Engineer: The site on the damage-inducible protein CinA, from Gammaproteobacteria, is mostly helical and mixes small alanines and greasy side chains with charged ones. How does a nanobody cover the nonpolar parts while satisfying the polar groups beside them?

The target sequence, possibly one domain of the protein, is: MPITSAMGAQVATLAALLQARRATLATAESCTGGWVAKALTDRPGSSAWFMGGIVCYSNQAKQDLLGVPAAMLAEHGAVSEPVVQVLAAEARRRLGASLAVSISGIAGPGGGSADKPVGLVWFGWDDVSGSSTESRVFEGGREAVREQSVRHALAGCIARAESMAQCADY

The starting nanobody is: QVQLVEYGGGSVQAGGYLRLSCVASGSISSFNDMGWYRQAPGKERELVASIFRRGSTLYADSVKGRFTISRDNAKNTVYLQMNSLKPEDTAVYYCAAISSGDDAEAYWGQGTQVTVSS

The predicted pose of the binder on its target:
Amino acid sequence: MPITSAMGAQVATLAALLQARRATLATAESCTGGWVAKALTDRPGSSAWFMGGIVCYSNQAKQDLLGVPAAMLAEHGAVSEPVVQVLAAEARRRLGASLAVSISGIAGPGGGSADKPVGLVWFGWDDVSGSSTESRVFEGGREAVREQSVRHALAGCIARAESMAQCADY
Amino acid sequence: QVQLVEYGGGSVQAGGYLRLSCVASGSISSFNDMGWYRQAPGKERELVASIFRRGSTLYADSVKGRFTISRDNAKNTVYLQMNSLKPEDTAVYYCAAISSGDDAEAYWGQGTQVTVSS
């Protein structure tokens, strides 16, 4: 991933922020298929701040790897606020990270409905100060929806890492 | 279409100083962050310093305490004050900006050469 791309510049900024905060990152990815983790690990030295990622693609994987309750999936669906909140919180806890991001969405071309159109993506972030979620409906085809999701996930990580207290030097 | 133009590069002796400026064709307050990157021959481009929309700053470890990033929103300009320059600071310095919003875009200047001789 070249640093001259938006995604590459985002990862460079995020890495520097996390290292300045002595903080670490974990990911839980569904529709992005590991693309966030790939973008993060394209940067040499990422093992200093990236704890790892879980690709929780199926509903069974979300339950087994990240403890999403079966009733929650039945009631809200995988592309929903409560599910991404659990995914981010559990990824952070299980991987021992300071911050985690989760992504679950409908990249297309199929899978949409009236209530959840193609392009709908939910994001979760979890850190020591609490959790937050956002949703977007992205335009474009499957690749475009997934790429925009990666960039939005990284932007959210940057904002939250920027808000973390800086470590005092000794 | 935002254009970024760097000024202030040149040659100096080790221990010297330079001040780079990056002038944007539009308002810089709309960017999520702006910053300086550098690329030495045969090396990958690296982040040197960033300044965020709300004014916080970030520095690479190799330049902390020597370089200071700042901005003037009224002039749409970001500055890099480079003090105590070392030969290893020799590189092409690029201004960059990442737009805010869902479809973040990266904008780059053409670069300005900084040469530090021992």
């Amino acid at each position: 991933m070249p640093i001259t791309s938006a995604m590459g510049a985002q990862v460079a900024t995020l890495a520097a922020l996390l290292q300045a905060r002595r903080a670490t990152l974990a990911t839980a990815e569904s529709c992005t298929g590991g693309w966030v983790a790939k973008a993060l690990t394209d940067r040499p030295g990422s093992s200093a701040w990236f704890m790892g990622g879980i690709v929780c693609y199926s509903n069974q994987a979300k339950q087994d790897l990240l403890g999403v309750p079966a009733a929650m999936l039945a009631e809200h669906g995988a592309v929903s606020e409560p599910v991404v909140q659990v995914l981010a919180a559990e990824a952070r806890r299980r991987l021992g990270a300071s911050l985690a991001v989760s992504i679950s969405g409908i990249a297309g071309p199929g899978g949409g409905s009236a209530d959840k159109p193609v392009g709908l993506v939910w994001f979760g972030w979890d850190d020591v100060s609490g959790s937050s979620t956002e949703s977007r409906v992205f335009e474009g085809g499957r690749e475009a929806v997934r790429e925009q999701s990666v960039r939005h996930a990284l932007a959210g990580c940057i904002a939250r890492a920027e808000s973390m207290a800086q470590c005092a030097d000794y | 279409q935002v254009q970024l133009v760097e000024y202030g590069g040149g040659s100096v002796q080790a221990g010297g100083y330079l001040r780079l400026s990056c002038v944007a064709s539009g308002s810089i307050s709309s960017f999520n962050d702006m910053g300086w990157y550098r690329q030495a021959p045969g090396k990958e481009r690296e982040l040197v310093a960033s300044i965020f929309r709300r004014g916080s700053t970030l520095y690479a470890d190799s330049v902390k305490g020597r370089f200071t990033i700042s901005r003037d929103n009224a002039k749409n300009t970001v500055y890099l004050q480079m003090n105590s320059l070392k030969p290893e600071d020799t590189a092409v310095y690029y201004c960059a900006a990442i737009s805010s919003g869902d479809d973040a875009e990266a904008y780059w200047g053409q670069g300005t050469q900084v040469t530090v001789s021992s």

Analyst: All structures and binding outcomes here come from computation, and none is measured. Numbering runs sequentially along each chain, without an antibody scheme. At the start, the binder's framework covers the target's N-terminal loop, CDR2 lies against target Thr13, Ala16, Leu17 and Glu162, and CDR3 reaches target Ala6, Ala9, Arg136 and Arg151.

Engineer: What does the mutation D103Q do in CDR3?

Analyst: It is computed to be favorable and becomes the incumbent, the best design so far. Binder Asp103 only grazes target Gln148 and Arg151, whereas glutamine packs against Gln148 and hydrogen-bonds to it. The extra reach probably helps.

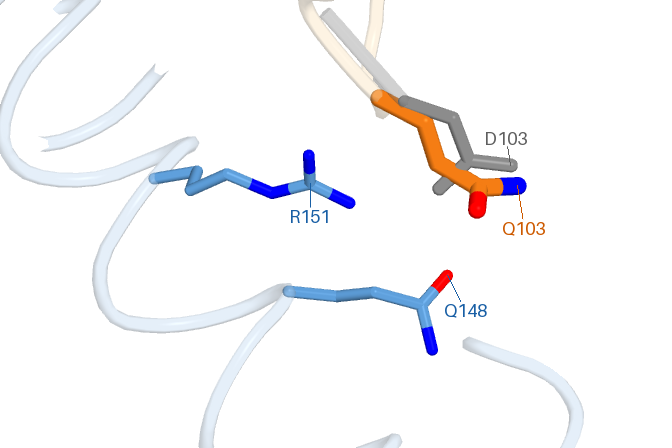
D103Q is shown with target Gln148 and Arg151, with the old side chain gray, the new one orange and target residues blue. Only one of the repeated predictions is pictured each time, with dashes for its possible hydrogen bonds; the text counts only contacts that most of the models share.

Engineer: And E105I, in the same loop?

Analyst: That is a much poorer predicted binder, so glutamate stays. Binder Glu105 merely brushes target Ala6, yet the isoleucine variant has no reliable pose. So faint a contact does not explain the loss.

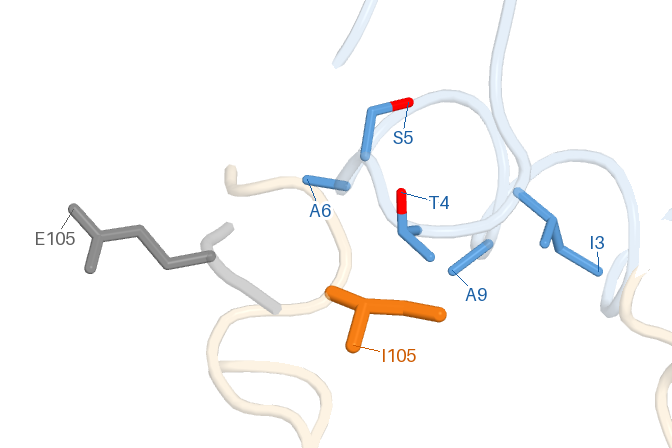
E105I is overlaid on the earlier pose, beside target Ile3, Thr4, Ser5, Ala6 and Ala9.

Engineer: What about L58V in CDR2?

Analyst: It gives a better predicted binder and is kept. Valine covers target Ala16 and Leu17 just as leucine does, and binder Ser56 now packs against target Glu162. The shorter side chain may let the loop settle closer.

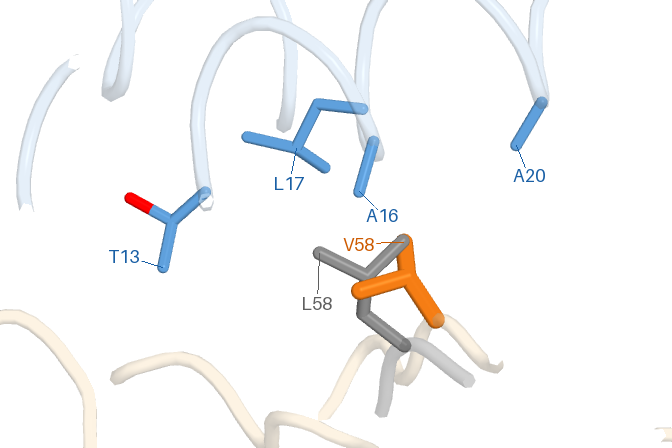
L58V is shown with target Thr13, Ala16, Leu17 and Ala20.

Engineer: How does A104V fare in CDR3?

Analyst: It is computed to be strongly favorable and joins the incumbent. Valine keeps alanine's backbone hydrogen bond to target Arg151 and adds packing against target Gln10 and Arg151, although binder Gln103 loses its packing on target Gln148. These polar target residues have hydrocarbon stems, which valine plausibly covers.

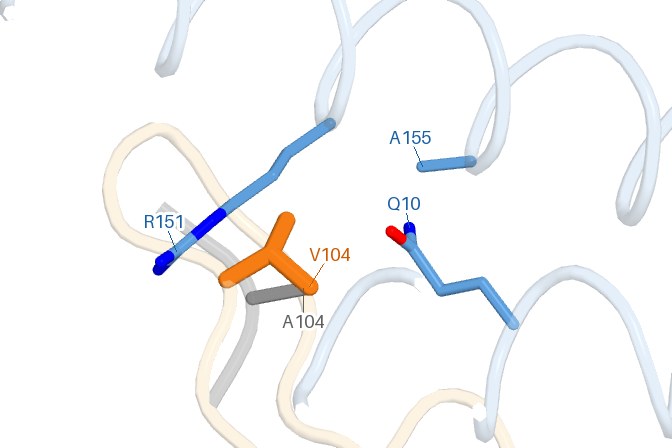
A104V is shown with target Gln10, Arg151 and Ala155.

Engineer: Next is I98L, also in CDR3.

Analyst: The swap is computed to be unfavorable, and isoleucine remains. Both isomers touch target Ala9 and Gln10, but binder Leu47 loses target Thr13, and binder Arg54 trades its packing and backbone hydrogen bond with target Glu162 for a salt bridge. Different branching may shift how the whole binder sits.

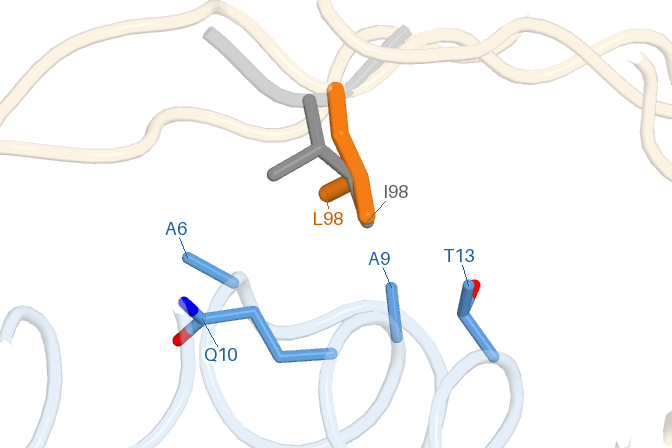
I98L is shown with target Ala6, Ala9, Gln10 and Thr13.

Engineer: What happens with R54H in CDR2?

Analyst: Predicted binding is essentially unchanged, so the incumbent stands. Histidine retains the packing and backbone hydrogen bond with target Glu162, losing the hydrogen bond to target Ser163. That bond and arginine's charge both seem dispensable.

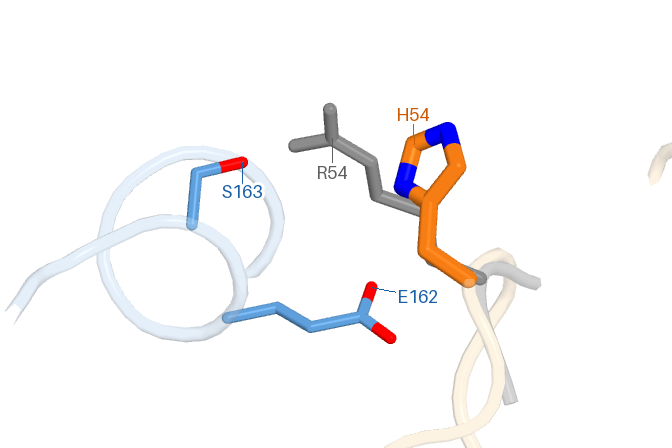
R54H is shown with target Glu162 and Ser163.

Engineer: And V58I?

Analyst: It makes a poorer predicted binder, and valine stays. Isoleucine adds target Thr13 to the contacts with Ala16 and Leu17, but binder Leu47 loses Thr13 and binder Arg54 loses its backbone bond to target Glu162. With leucine also behind valine, space here appears limited.

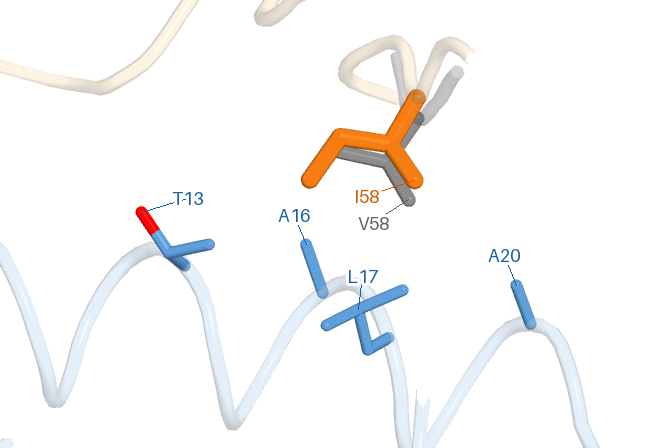
V58I is shown with target Thr13, Ala16, Leu17 and Ala20.

Engineer: What does G101Q do in CDR3?

Analyst: It is computed to be highly unfavorable and is dropped. Binder Gly101 hardly meets target His152, and with glutamine no dependable pose emerges. The contacts leave the cause open.

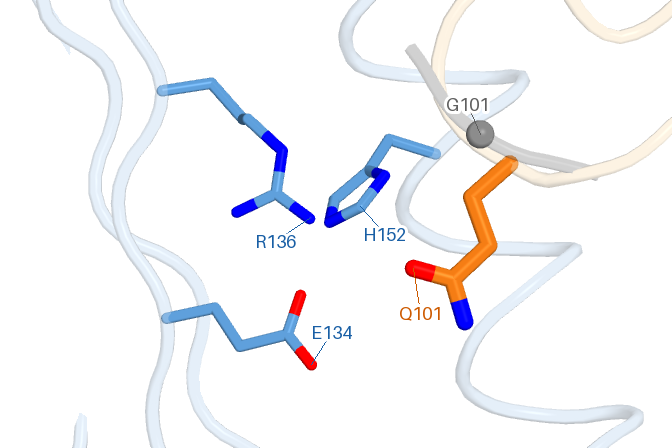
G101Q is shown with target Glu134, Arg136 and His152.

Engineer: How about R53Y in CDR2?

Analyst: The result is a far poorer predicted binder, also discarded. Binder Arg53 sits at the fringe of target Glu162, while the tyrosine variant docks differently, its ring skimming target Gln60. A residue with little direct contact may still help set the pose.

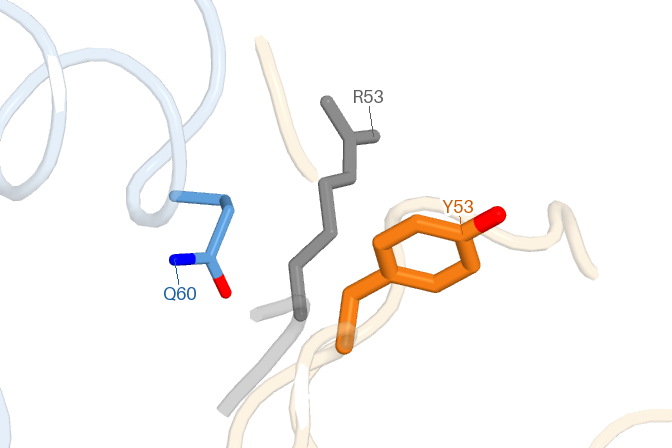
R53Y is shown near target Gln60, with the old binder laid onto the new pose.

Engineer: This round combines D33N in CDR1 with R54N and G55R.

Analyst: Together they are computed to be very unfavorable, and none is kept. Binder residue 33 still only grazes target Thr13. Binder Asn54 hydrogen-bonds to target Glu162 but lacks arginine's other contacts, Arg55 loses glycine's backbone bond to Glu162, and Leu47 comes off Thr13. The turn may be distorted, though no single mutation can be blamed.

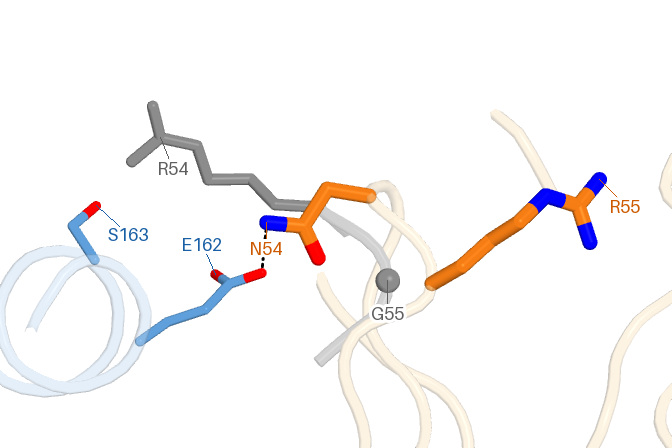
R54N and G55R are shown with target Glu162 and Ser163.

Engineer: What about I98H?

Analyst: This is a much poorer predicted binder, leaving the incumbent in place. Isoleucine's packing on target Ala9 and Gln10 gives way to an uncertain pose. A flat, polar ring probably fits badly where even leucine falls short.

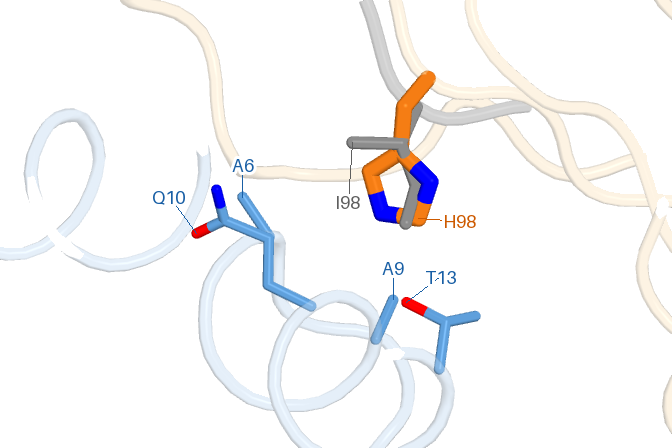
I98H is overlaid on the earlier pose, beside target Ala6, Ala9, Gln10 and Thr13.

Engineer: And D33Q, R54S and Q103D together?

Analyst: The set is computed to be strongly unfavorable and is rejected. Binder Gln33 gains packing and a hydrogen bond with target Thr13, Ser54 has just a hydrogen bond to target Glu162, and Asp103 exchanges target Gln148 for a salt bridge with Arg151. Meanwhile binder Leu47, Ile98 and Ala106 lose target Thr13, Gln10 and Ala6, respectively. The new polar bonds apparently cannot repay the lost packing.

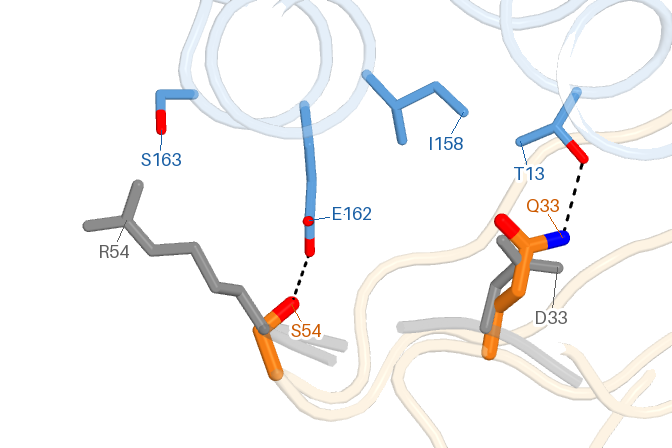
R54S and D33Q are shown with target Thr13, Ile158, Glu162 and Ser163.

Engineer: What of R54S and Q103D with V104D?

Analyst: That combination is a far poorer predicted binder and is set aside. No trustworthy pose remains to compare with the old contacts to target Glu162, Ser163, Gln148, Gln10 and Arg151. Burying a charge in valine's place could be costly, but this round does not isolate it.

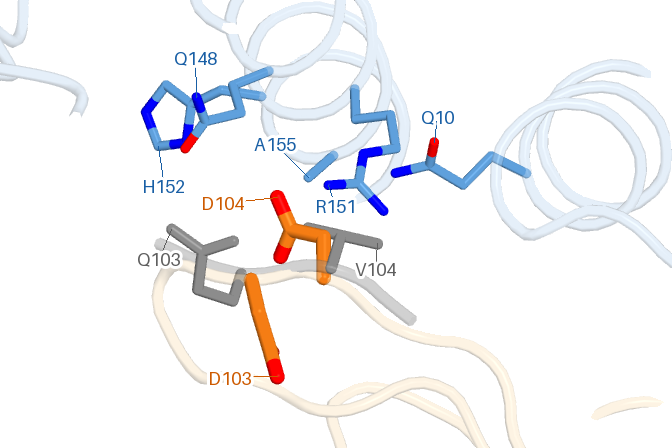
V104D and Q103D are shown with target Gln10, Gln148, Arg151, His152 and Ala155.

Engineer: How does V104M do?

Analyst: It is computed to be very unfavorable, so valine is retained. Methionine packs against target Arg151 and Ala155 but gives up target Gln10 and the backbone bond to Arg151. Alanine and valine both allow that bond, suggesting that a long side chain displaces the backbone.

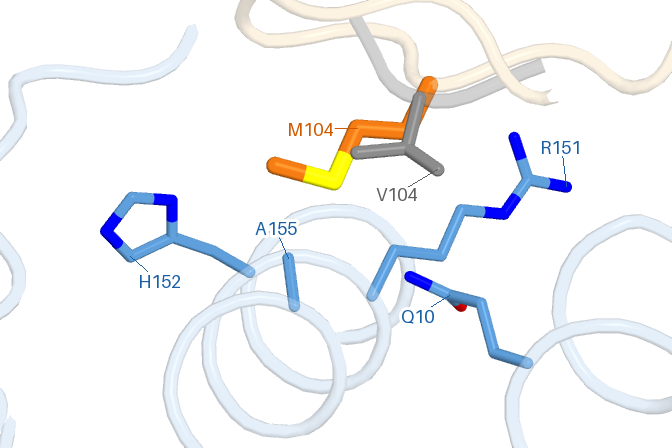
V104M is shown with target Gln10, Arg151, His152 and Ala155.

Engineer: Now take V58L, Q103D and A106L.

Analyst: They yield a much poorer predicted binder and are not adopted. Binder Leu106 spreads beyond target Ala6 onto Thr4, Ser5 and Ala9, Leu58 keeps target Ala16 and Leu17, and Asp103 loses the hydrogen bond to target Gln148. Binder Leu47 leaves target Thr13, and Arg54 loosens from target Glu162. Added bulk may wedge the surfaces apart, but two of these mutations also undo earlier gains.

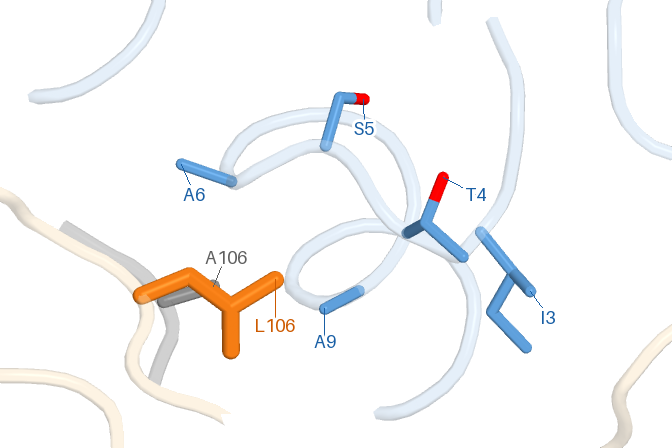
A106L is shown with target Ile3, Thr4, Ser5, Ala6 and Ala9.

Engineer: What about D33S, G101L and Q103D?

Analyst: The trio is computed to be favorable and becomes the incumbent. Where glycine barely reaches, binder Leu101 packs against target Ala155 and makes a backbone hydrogen bond to target His152. Binder Asn32 gains target Ile158, while Ser33 and Asp103 only skim target Thr13 and Gln148. Binder Gln103's hydrogen bond is gone, as is a salt bridge from binder Glu105 to target Arg151. Leucine may suit this spot better than polar glutamine, but the credit belongs to the set.

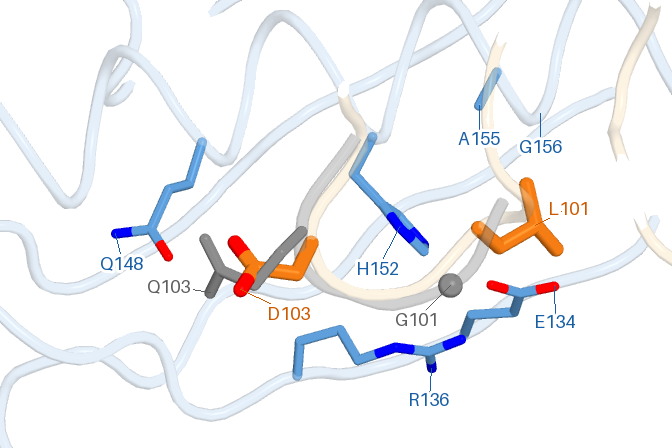
G101L and Q103D are shown with target Glu134, Arg136, Gln148, His152, Ala155 and Gly156.

Engineer: Which design comes out best?

Analyst: That one, a far better predicted binder than the start, with a confidently modelled interface. It carries D33S, L58V, G101L and A104V, with residue 103 back to aspartate.

Its sequence is: QVQLVEYGGGSVQAGGYLRLSCVASGSISSFNSMGWYRQAPGKERELVASIFRRGSTVYADSVKGRFTISRDNAKNTVYLQMNSLKPEDTAVYYCAAISSLDDVEAYWGQGTQVTVSS

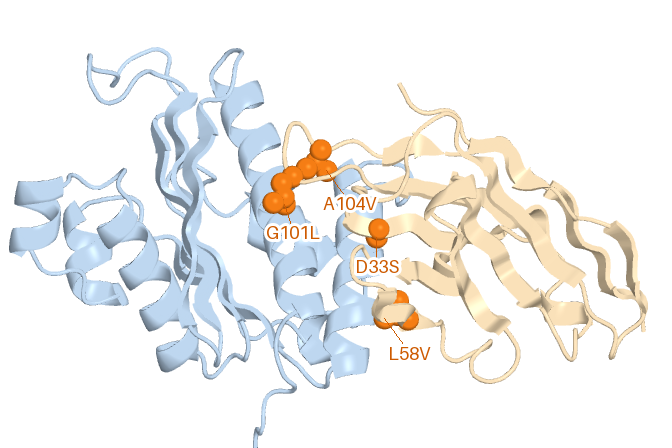
The final complex has the target in pale blue, the binder in pale orange and side chains that differ from the start as orange spheres.

Engineer: So what does this target want from a binder?

Analyst: The predictions favor compact, branched nonpolar side chains against its helices: binder Val58 on target Ala16 and Leu17, Ile98 on target Ala9 and Gln10, and Val104 on target Gln10 and Arg151. Binder Leu101 on target Ala155 and Ala106 on target Ala6 fit that nonpolar pattern, though neither is tested alone.

Around these, binder Tyr37, Arg45 and Trp108 hold the target's N-terminal loop, and binder Leu47 and Phe52 cover target Thr13. The backbone of binder residues 53 to 56 hydrogen-bonds to target Glu162, and binder Asp102 pairs with target Arg136.

The predictions argue against anything longer than valine at binder positions 58 and 104, leucine or histidine at 98, glutamine at 101, tyrosine at 53 and isoleucine at 105. They favor preserving the overall fit over adding a contact that costs packing or backbone bonds elsewhere.